The target is a prevent-host-death family protein from Coriobacteriia. The site on it combines a short helix, neighbouring strands and several loops, with hydrophobic patches bordered by acidic residues.

Target sequence: MDGSAKLPPPAPVGITELKNNFASIAKRVHDTSVPCTVLKQGRAYVAIVPVDPGYRTMGKYACNQYTRVLRRLFTFCRNAHDHRITFVLRRRNEDYVAIAPLDPPDTED

Starting nanobody (VHH): QLQLVESGGGLVQAGGSMRLSCAASRNIIGYALGWHRQAPGKQRELVAKISVGTTKYADSVKGRFTISRDNTKNTVYLQMNSLKVEDTAVYYCAAMSLRSHDFYWGQGTQVTVSS

Structure prediction before any mutation:
């Protein structure tokens, strides 16, 4: 009964699988509040994450309409990765999910 | 490498109350925290989450469960009242860094509600 960090979270998805299944992946993240790691060429790239209202007070982020982001998904993922920007996707005037850069795990030791 | 350890689970009669605790190995300021549960044969589901100024509950527990946090003790709580047999599950503490979006699970604590 080891409480390891490898408990069965959703498996990471590739960037192409993300594109093809974005609606279902985003809904799962929104409903469960469990992030989904996105891989590009086998490497961790970005994550689809639940939105927290506290993000509005944090550094680099931008809000965009859900459908606009979906049409340009690869571009938004690249910009999140390259420029370390969190893109909050809005749907029906509410925050829905976000595309966020990945950082190294938080460590203190 | 945030570690989460749940406690407080056990056996309780329907209609009873129970309080779960989740101790974090480091400061929890800057994290969104939550409780999930997994009943036998079912998928793990969000029960409650707490972040900066906000809480969210699954519809099945609204009005019965309360999530809270004590940042000075690095601890998250789930107060469960009016327990039902269908609340029987392993309850997992979870944390997500608001900065890095790293996500951490605890090992779980069993809650069993008897009729």
């Amino acid at each position: 009964m080891d409480g390891s960090a490898k408990l069965p979270p959703p498996a990471p998805v590739g960037i192409t699988e993300l594109k093809n299944n974005f609606a279902s992946i985003a809904k799962r993240v929104h409903d469960t509040s469990v992030p989904c790691t996105v891989l590009k060429q086998g490497r961790a790239y970005v994550a689809i994450v639940p939105v927290d209202p506290g993000y509005r007070t944090m550094g680099k982020y931008a809000c965009n309409q859900y459908t606009r982001v979906l049409r340009r998904l690869f571009t938004f993922c690249r910009n999140a990765h390259d420029h370390r920007i969190t893109f909050v996707l809005r749907r029906r005037n509410e925050d829905y999910v976000a595309i966020a850069p990945l950082d190294p795990p938080d460590t203190e030791d | 490498q945030l570690q989460l350890v749940e406690s407080g689970g056990g056996l309780v009669q329907a209609g009873g109350s129970m309080r779960l605790s989740c101790a974090a190995s480091r400061n929890i300021i800057g994290y969104a925290l939550g409780w999930h549960r997994q009943a036998p044969g079912k998928q793990r589901e969000l029960v409650a989450k707490i972040s900066v100024g906000t809480t969210k509950y699954a519809d099945s527990v609204k009005g019965r469960f309360t999530i809270s946090r004590d940042n000075t003790k690095n601890t998250v709580y789930l107060q469960m009242n009016s327990l039902k047999v269908e609340d029987t599950a392993v309850y997992y503490c979870a944390a997500m860094s608001l900065r890095s979006h790293d996500f951490y699970w605890g090992q779980g604590t069993q809650v069993t509600v008897s009729s």

Numbering is sequential along each chain and follows no antibody scheme. All structures and outcomes here come from computation, not experiment.

At the start, the binder's CDR2 hydrogen bonds through K49 to target S33 and through S51 to target D52, while its T54 rests on target P53. In CDR3, L98, R99 and H101 cover the area around target V49, Y55 and M58, and the binder's M96, F103 and framework W105 gather around target V34 and P35. This design is the current lead until a variant beats it.

Trial 1 makes R26H in CDR1, and predicted binding stays about the same. The arginine has no stable contact and the histidine only grazes target D109, so little is traded.

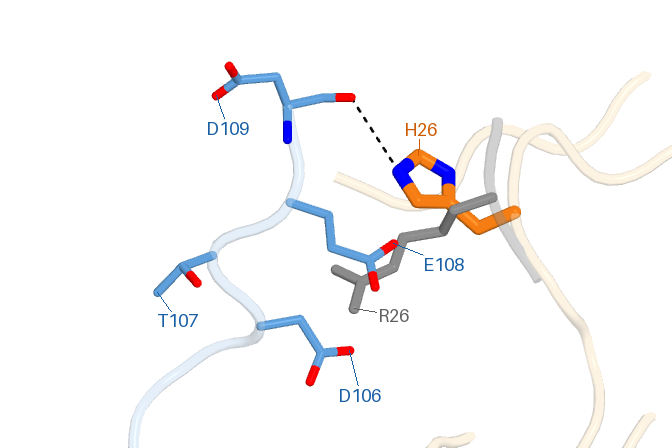
R26H near target D106, E108 and D109, with the old side chain gray, the new one orange and target residues blue. In every panel, a dashed line is a polar contact in that particular model; the text follows the consensus of the predictions, so the two can differ.

Trial 2 pairs A32N in CDR1 with L98I in CDR3 and performs on a par in silico. Binder position 32 skims target D52 either way. Isoleucine gives up leucine's packing on target D52, Y55 and M58 and merely brushes Y55. The contacts don't explain why this is tolerated.

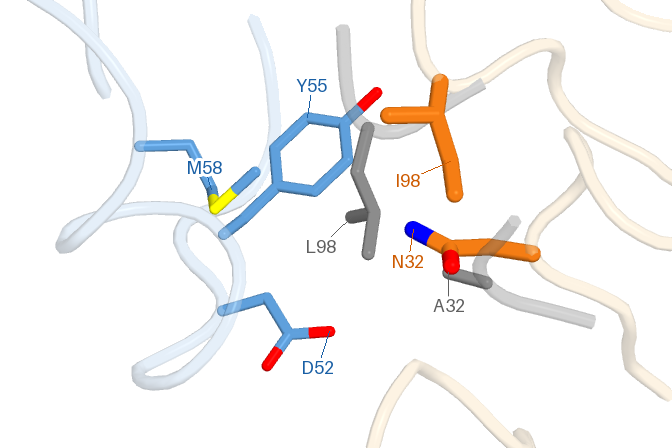
L98I and A32N beside target D52, Y55 and M58.

In trial 3, S100G in CDR3 is expected to neither help nor hurt. A faint contact with target D103 becomes a backbone hydrogen bond, but binder W105 leaves target L7, and the changes may cancel.

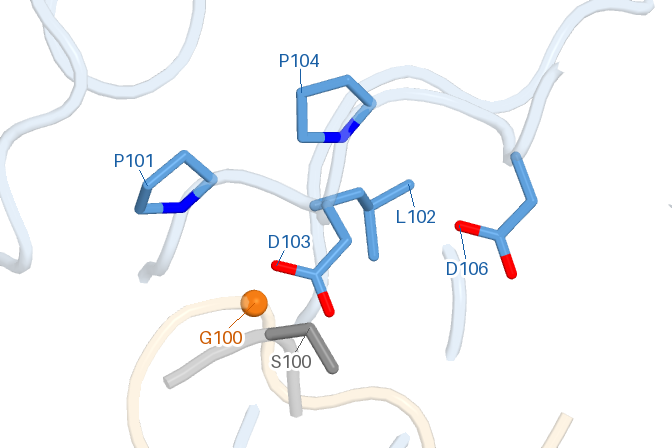
S100G by target P101 through P104, and D106.

Trial 4 combines S97R and L98A in CDR3, leaving the modelled interface about as good as before. Arginine forms a salt bridge to target D109 where serine had no steady partner, and alanine still reaches target Y55 and M58. However, the pose shifts and binder H101 loses its hydrogen bond to target Y55. No mutation so far is kept.

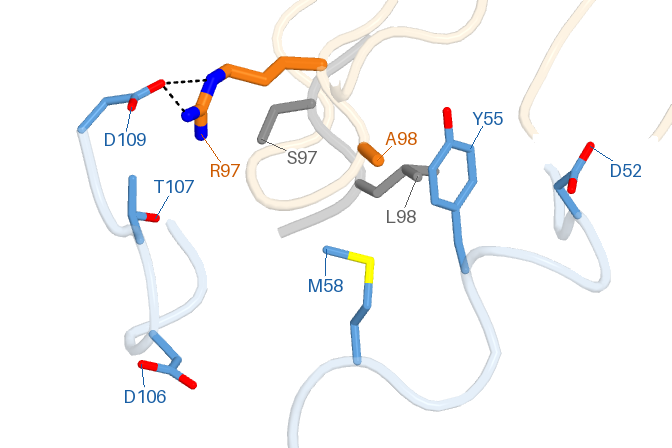
L98A and S97R with target D52, Y55, M58 and D109.

With V52H in CDR2, trial 5 is predicted to bind better. Valine hardly reaches target D52, whereas histidine lies against target G54 in the short helix. Glycine leaves the backbone exposed, which plausibly suits a flat ring. This variant becomes the current lead.

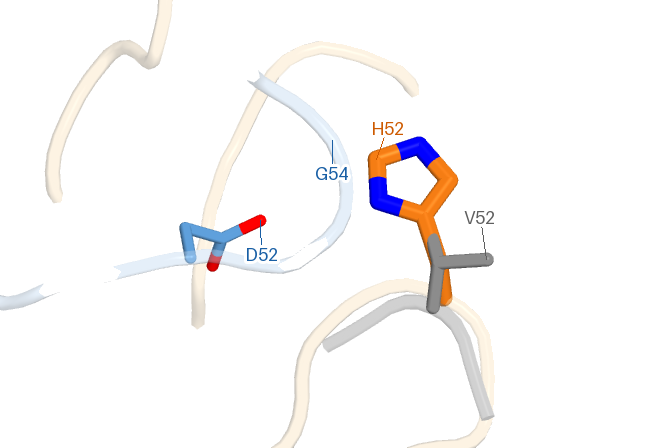
V52H next to target D52 and G54.

Trial 6, L98W, underperforms in silico. Tryptophan keeps leucine's contacts with target D52 and M58 and adds P50 and V51, but the pose moves. Binder H101 comes off target Y55, and framework R44 off target L7. The bulky ring apparently gains its contacts at the expense of more useful ones.

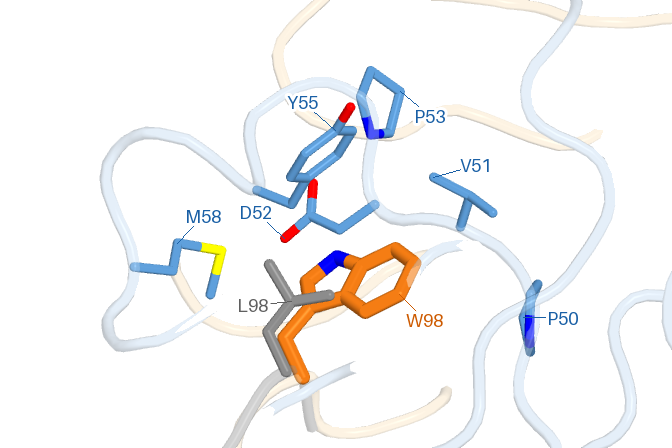
L98W among target P50, V51, D52, Y55 and M58.

Trial 7 introduces D102G and F103L in CDR3 and is expected to be a much weaker binder. In the current lead, D102 sits near the like-charged target D106, and F103 covers target V34 and P35. The variant has no reliable pose, so losing the ring and loosening the loop with glycine are only candidate causes.

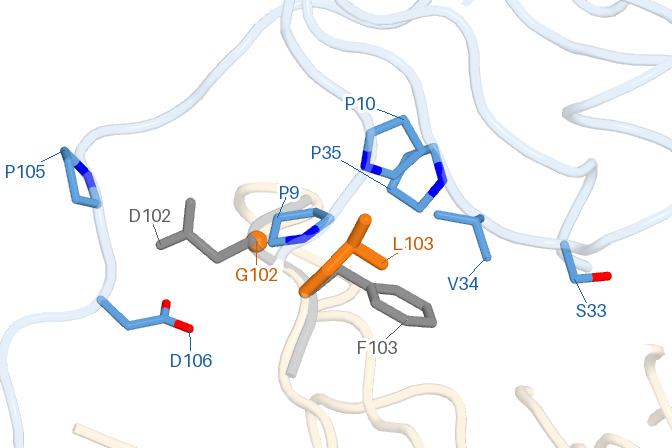
F103L and D102G laid onto the earlier design's pose, near target V34, P35, P105 and D106.

S100N, in trial 8, makes no real difference to predicted binding. Serine's packing on target P105 gives way to glancing contacts along target L102 to D106, and binder R99 loses the salt bridge it makes to target D106 in the current lead. That bridge seems dispensable.

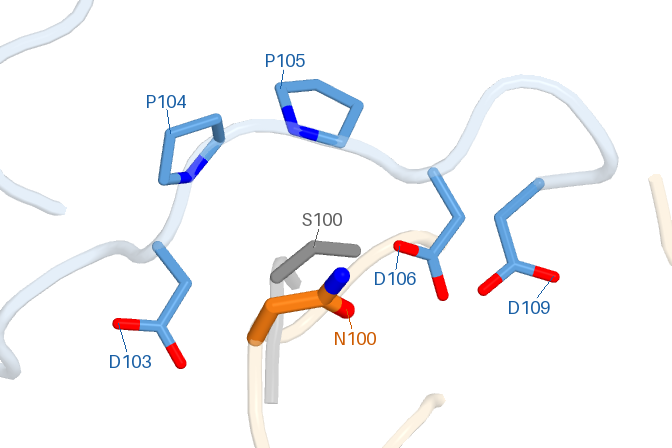
S100N along target D103 through D106.

Trial 9 tries L98H, and the modelled interface deteriorates. Histidine hydrogen bonds to target D52, where leucine packed, and still meets target M58. As with tryptophan, though, binder H101 loses both its packing and its hydrogen bond with target Y55. A ring at position 98 may unsettle this neighbour.

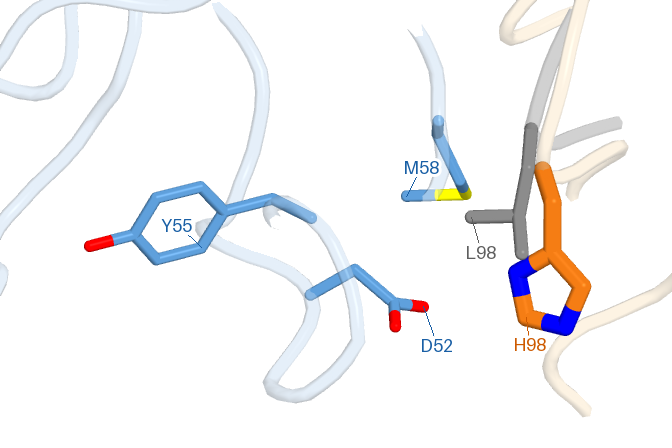
L98H facing target D52, Y55 and M58.

Trial 10 brings S97D and D102A together and outperforms the current lead in silico. Binder position 97 loses its hydrogen bond to target D106, while alanine removes a negative charge near that same aspartate. The pose shifts, bringing binder L46, M96 and S100 onto target S33, V49 and D103 respectively, at the cost of binder R44's packing and R99's salt bridge. Relief of repulsion is a reasonable explanation, but neither mutation is tested alone. Both are carried forward.

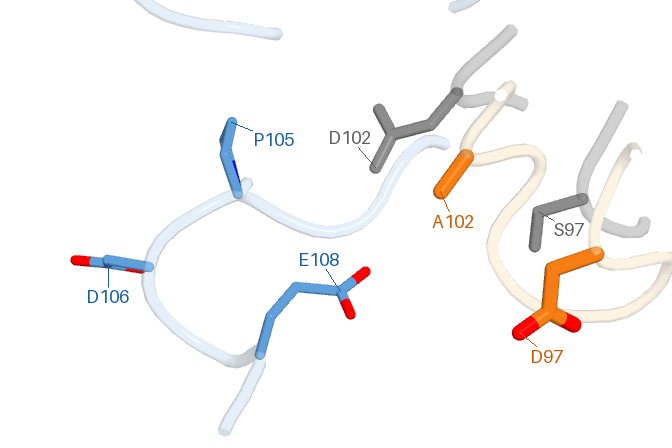
D102A and S97D near target P105, D106 and E108.

In trial 11, S51K in CDR2 is expected to hurt badly. Serine hydrogen bonds to target D52, and although lysine offers a complementary charge, the variant cannot be placed with confidence. There is probably room here only for a short side chain.

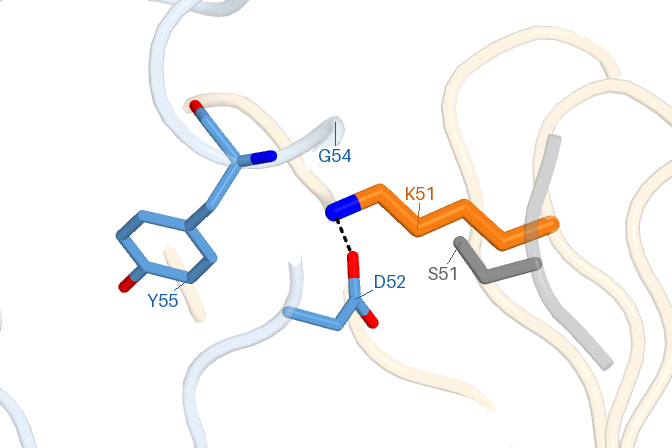
S51K with target D52, G54 and Y55.

Trial 12, L98Y with R99L, is predicted to bind far worse. Both original residues lean on target M58, with the leucine also on target D52, and no dependable pose emerges for their replacements. This fits the earlier trouble with rings at binder position 98, though losing the arginine could matter as much.

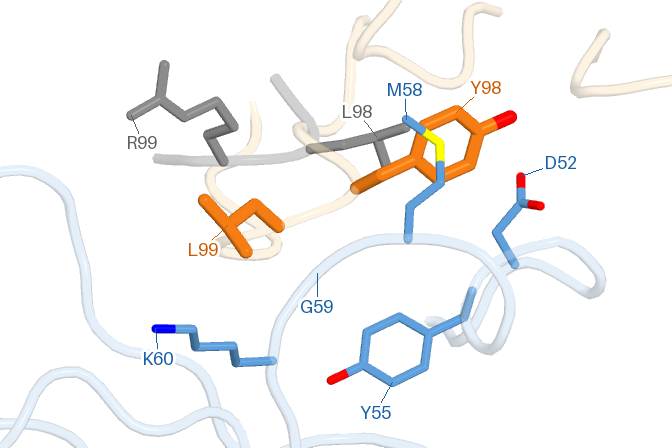
L98Y and R99L around target D52, Y55 and M58.

Trial 13 makes H101W in CDR3, giving what is expected to be a weaker binder. Tryptophan retains the packing on target V49, Y55 and A100 but lacks histidine's hydrogen bonds to target Y55 and the P101 backbone. The pose also shifts, undoing the packing gained in trial 10. Both size and lost polar contacts may contribute.

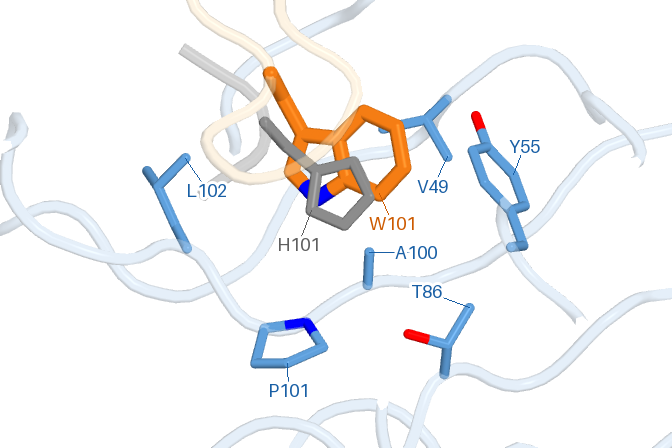
H101W amid target V49, Y55, A100 and P101.

With R26D and F103V in trial 14, the modelled interface deteriorates sharply. Binder position 26 has no stable contact before or after. Valine keeps target P35 but misses V34, and binder L46 and M96 lose their packing on target S33 and V49. The missing phenyl ring is the likelier cause, though the charge reversal cannot be excluded.

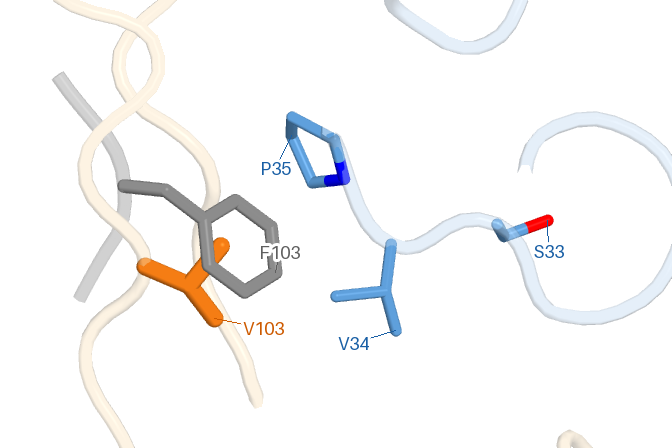
F103V against target S33, V34 and P35.

Trial 15, R99P, underperforms heavily in silico. Proline touches target M58 just as arginine does, while binder M96 leaves target V49 and binder H52 regains target G54. These modest changes don't explain so large a drop. Proline may restrict the CDR3 backbone unfavourably.

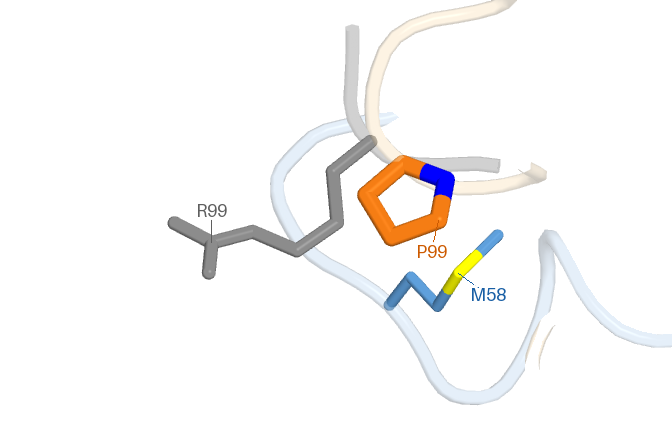
R99P beside target M58.

Trial 16 makes T54V in CDR2 and is predicted to bind far better. Both side chains sit on target P53, but valine has a methyl in place of the hydroxyl, probably a better match for proline's nonpolar ring. Binder S51 now also meets target P53, and binder H52 settles on target G54. T54V joins the current lead.

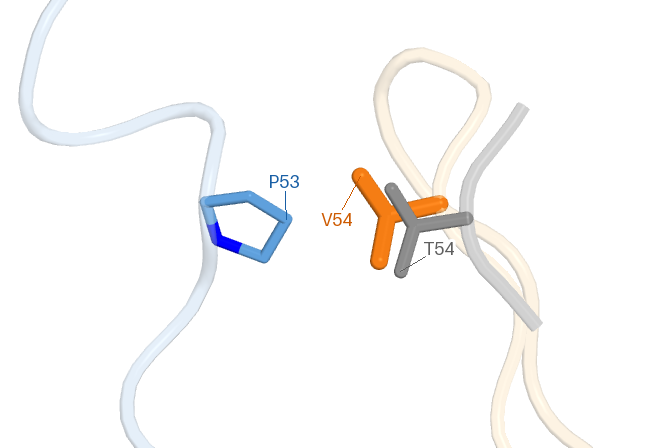
T54V at target P53.

Trial 17 combines S100K and H101M, which together are expected to hurt greatly. Lysine gains a salt bridge to target D106 but gives up serine's packing and backbone hydrogen bond with target D103. Methionine preserves histidine's packing without its hydrogen bonds. Binder M96 also leaves target V49, and binder R99 loses a backbone hydrogen bond to target R84. The new charge pair apparently cannot replace this network.

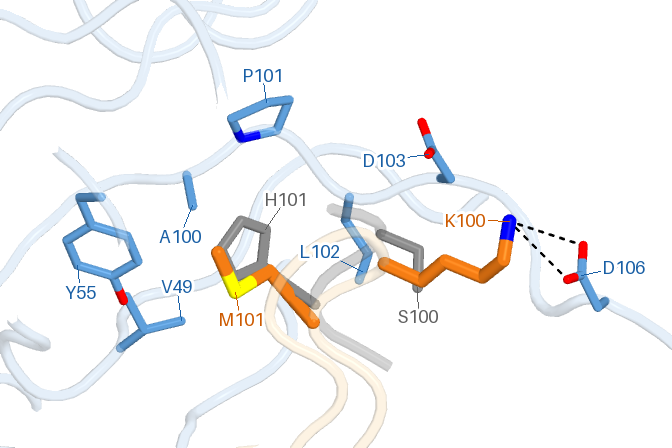
H101M and S100K with target V49, Y55, A100, D103 and D106.

In trial 18, H101Y and Y104I come out about level in silico. Tyrosine keeps target V49 and A100, trading histidine's hydrogen bonds and Y55 contact for packing on target P35 and L102. Isoleucine drops only faint contacts with target P105 and D106. In the shifted pose, binder H52 engages target D52 and M58, which may offset the losses. The current lead stays.

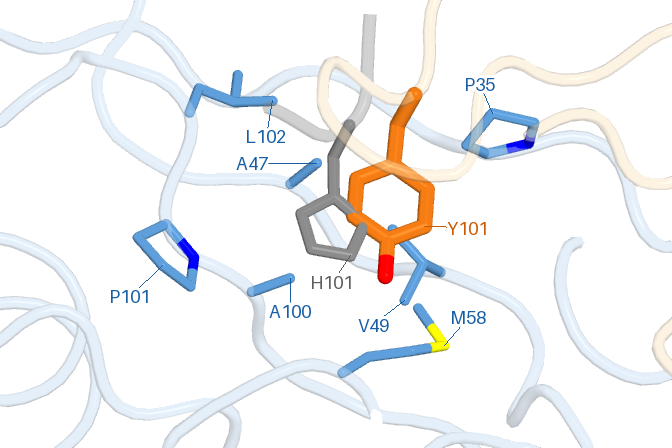
H101Y among target P35, V49, A100 and L102.

Trial 19, S51H with F103W, is expected to be a far weaker binder. It enlarges both the serine that bonds to target D52 and the phenylalanine that covers target V34 and P35, and no trustworthy pose results. Crowding at either spot could be responsible.

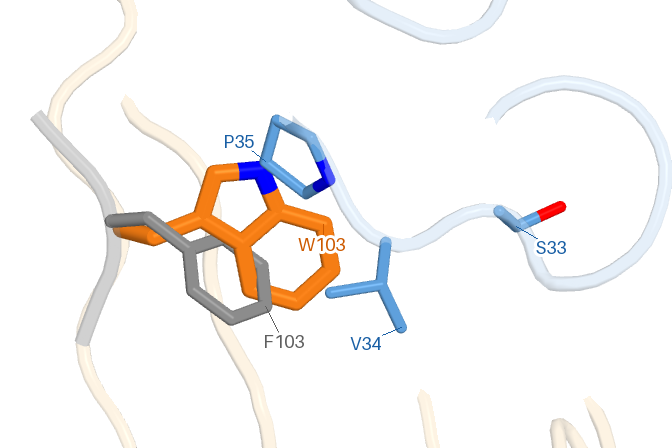
F103W by target S33, V34 and P35.

The best design overall is that of trial 16, carrying V52H, T54V, S97D and D102A. It is predicted to bind far better than the start, with a confidently modelled interface.

Its sequence: QLQLVESGGGLVQAGGSMRLSCAASRNIIGYALGWHRQAPGKQRELVAKISHGVTKYADSVKGRFTISRDNTKNTVYLQMNSLKVEDTAVYYCAAMDLRSHAFYWGQGTQVTVSS

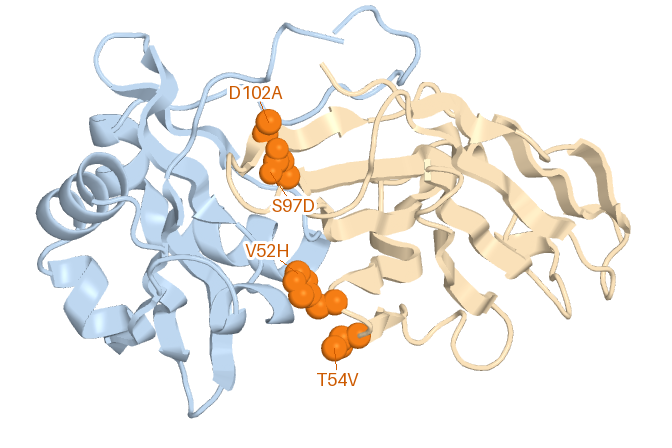
The whole final complex, with the target pale blue, the binder pale orange and side chains that differ from the start as orange spheres.

Against target D52, P53 and G54, the predictions favor a closely fitting CDR2: a small hydrogen bonding serine at 51, histidine at 52 and nonpolar valine at 54. In CDR3 they favor phenylalanine at 103 over target V34 and P35, and an aliphatic residue at 98 near target Y55 and M58, where isoleucine and alanine are tolerated in paired mutations. Histidine suits binder position 101 by both packing and hydrogen bonding, though a variant with tyrosine there holds level in a shifted pose. Near the target's acidic tail, they favor alanine at binder position 102 together with aspartate at 97.

On the binder, the predictions argue against rings at 98, proline at 99, tryptophan at 101 and long side chains at 51. Replacing F103 also looks risky, although it is only ever changed alongside another residue. Variants that add salt bridges to the tail bring no predicted gain, so the better prospect is snug packing that preserves the hydrogen bonds of binder S51, S100 and H101.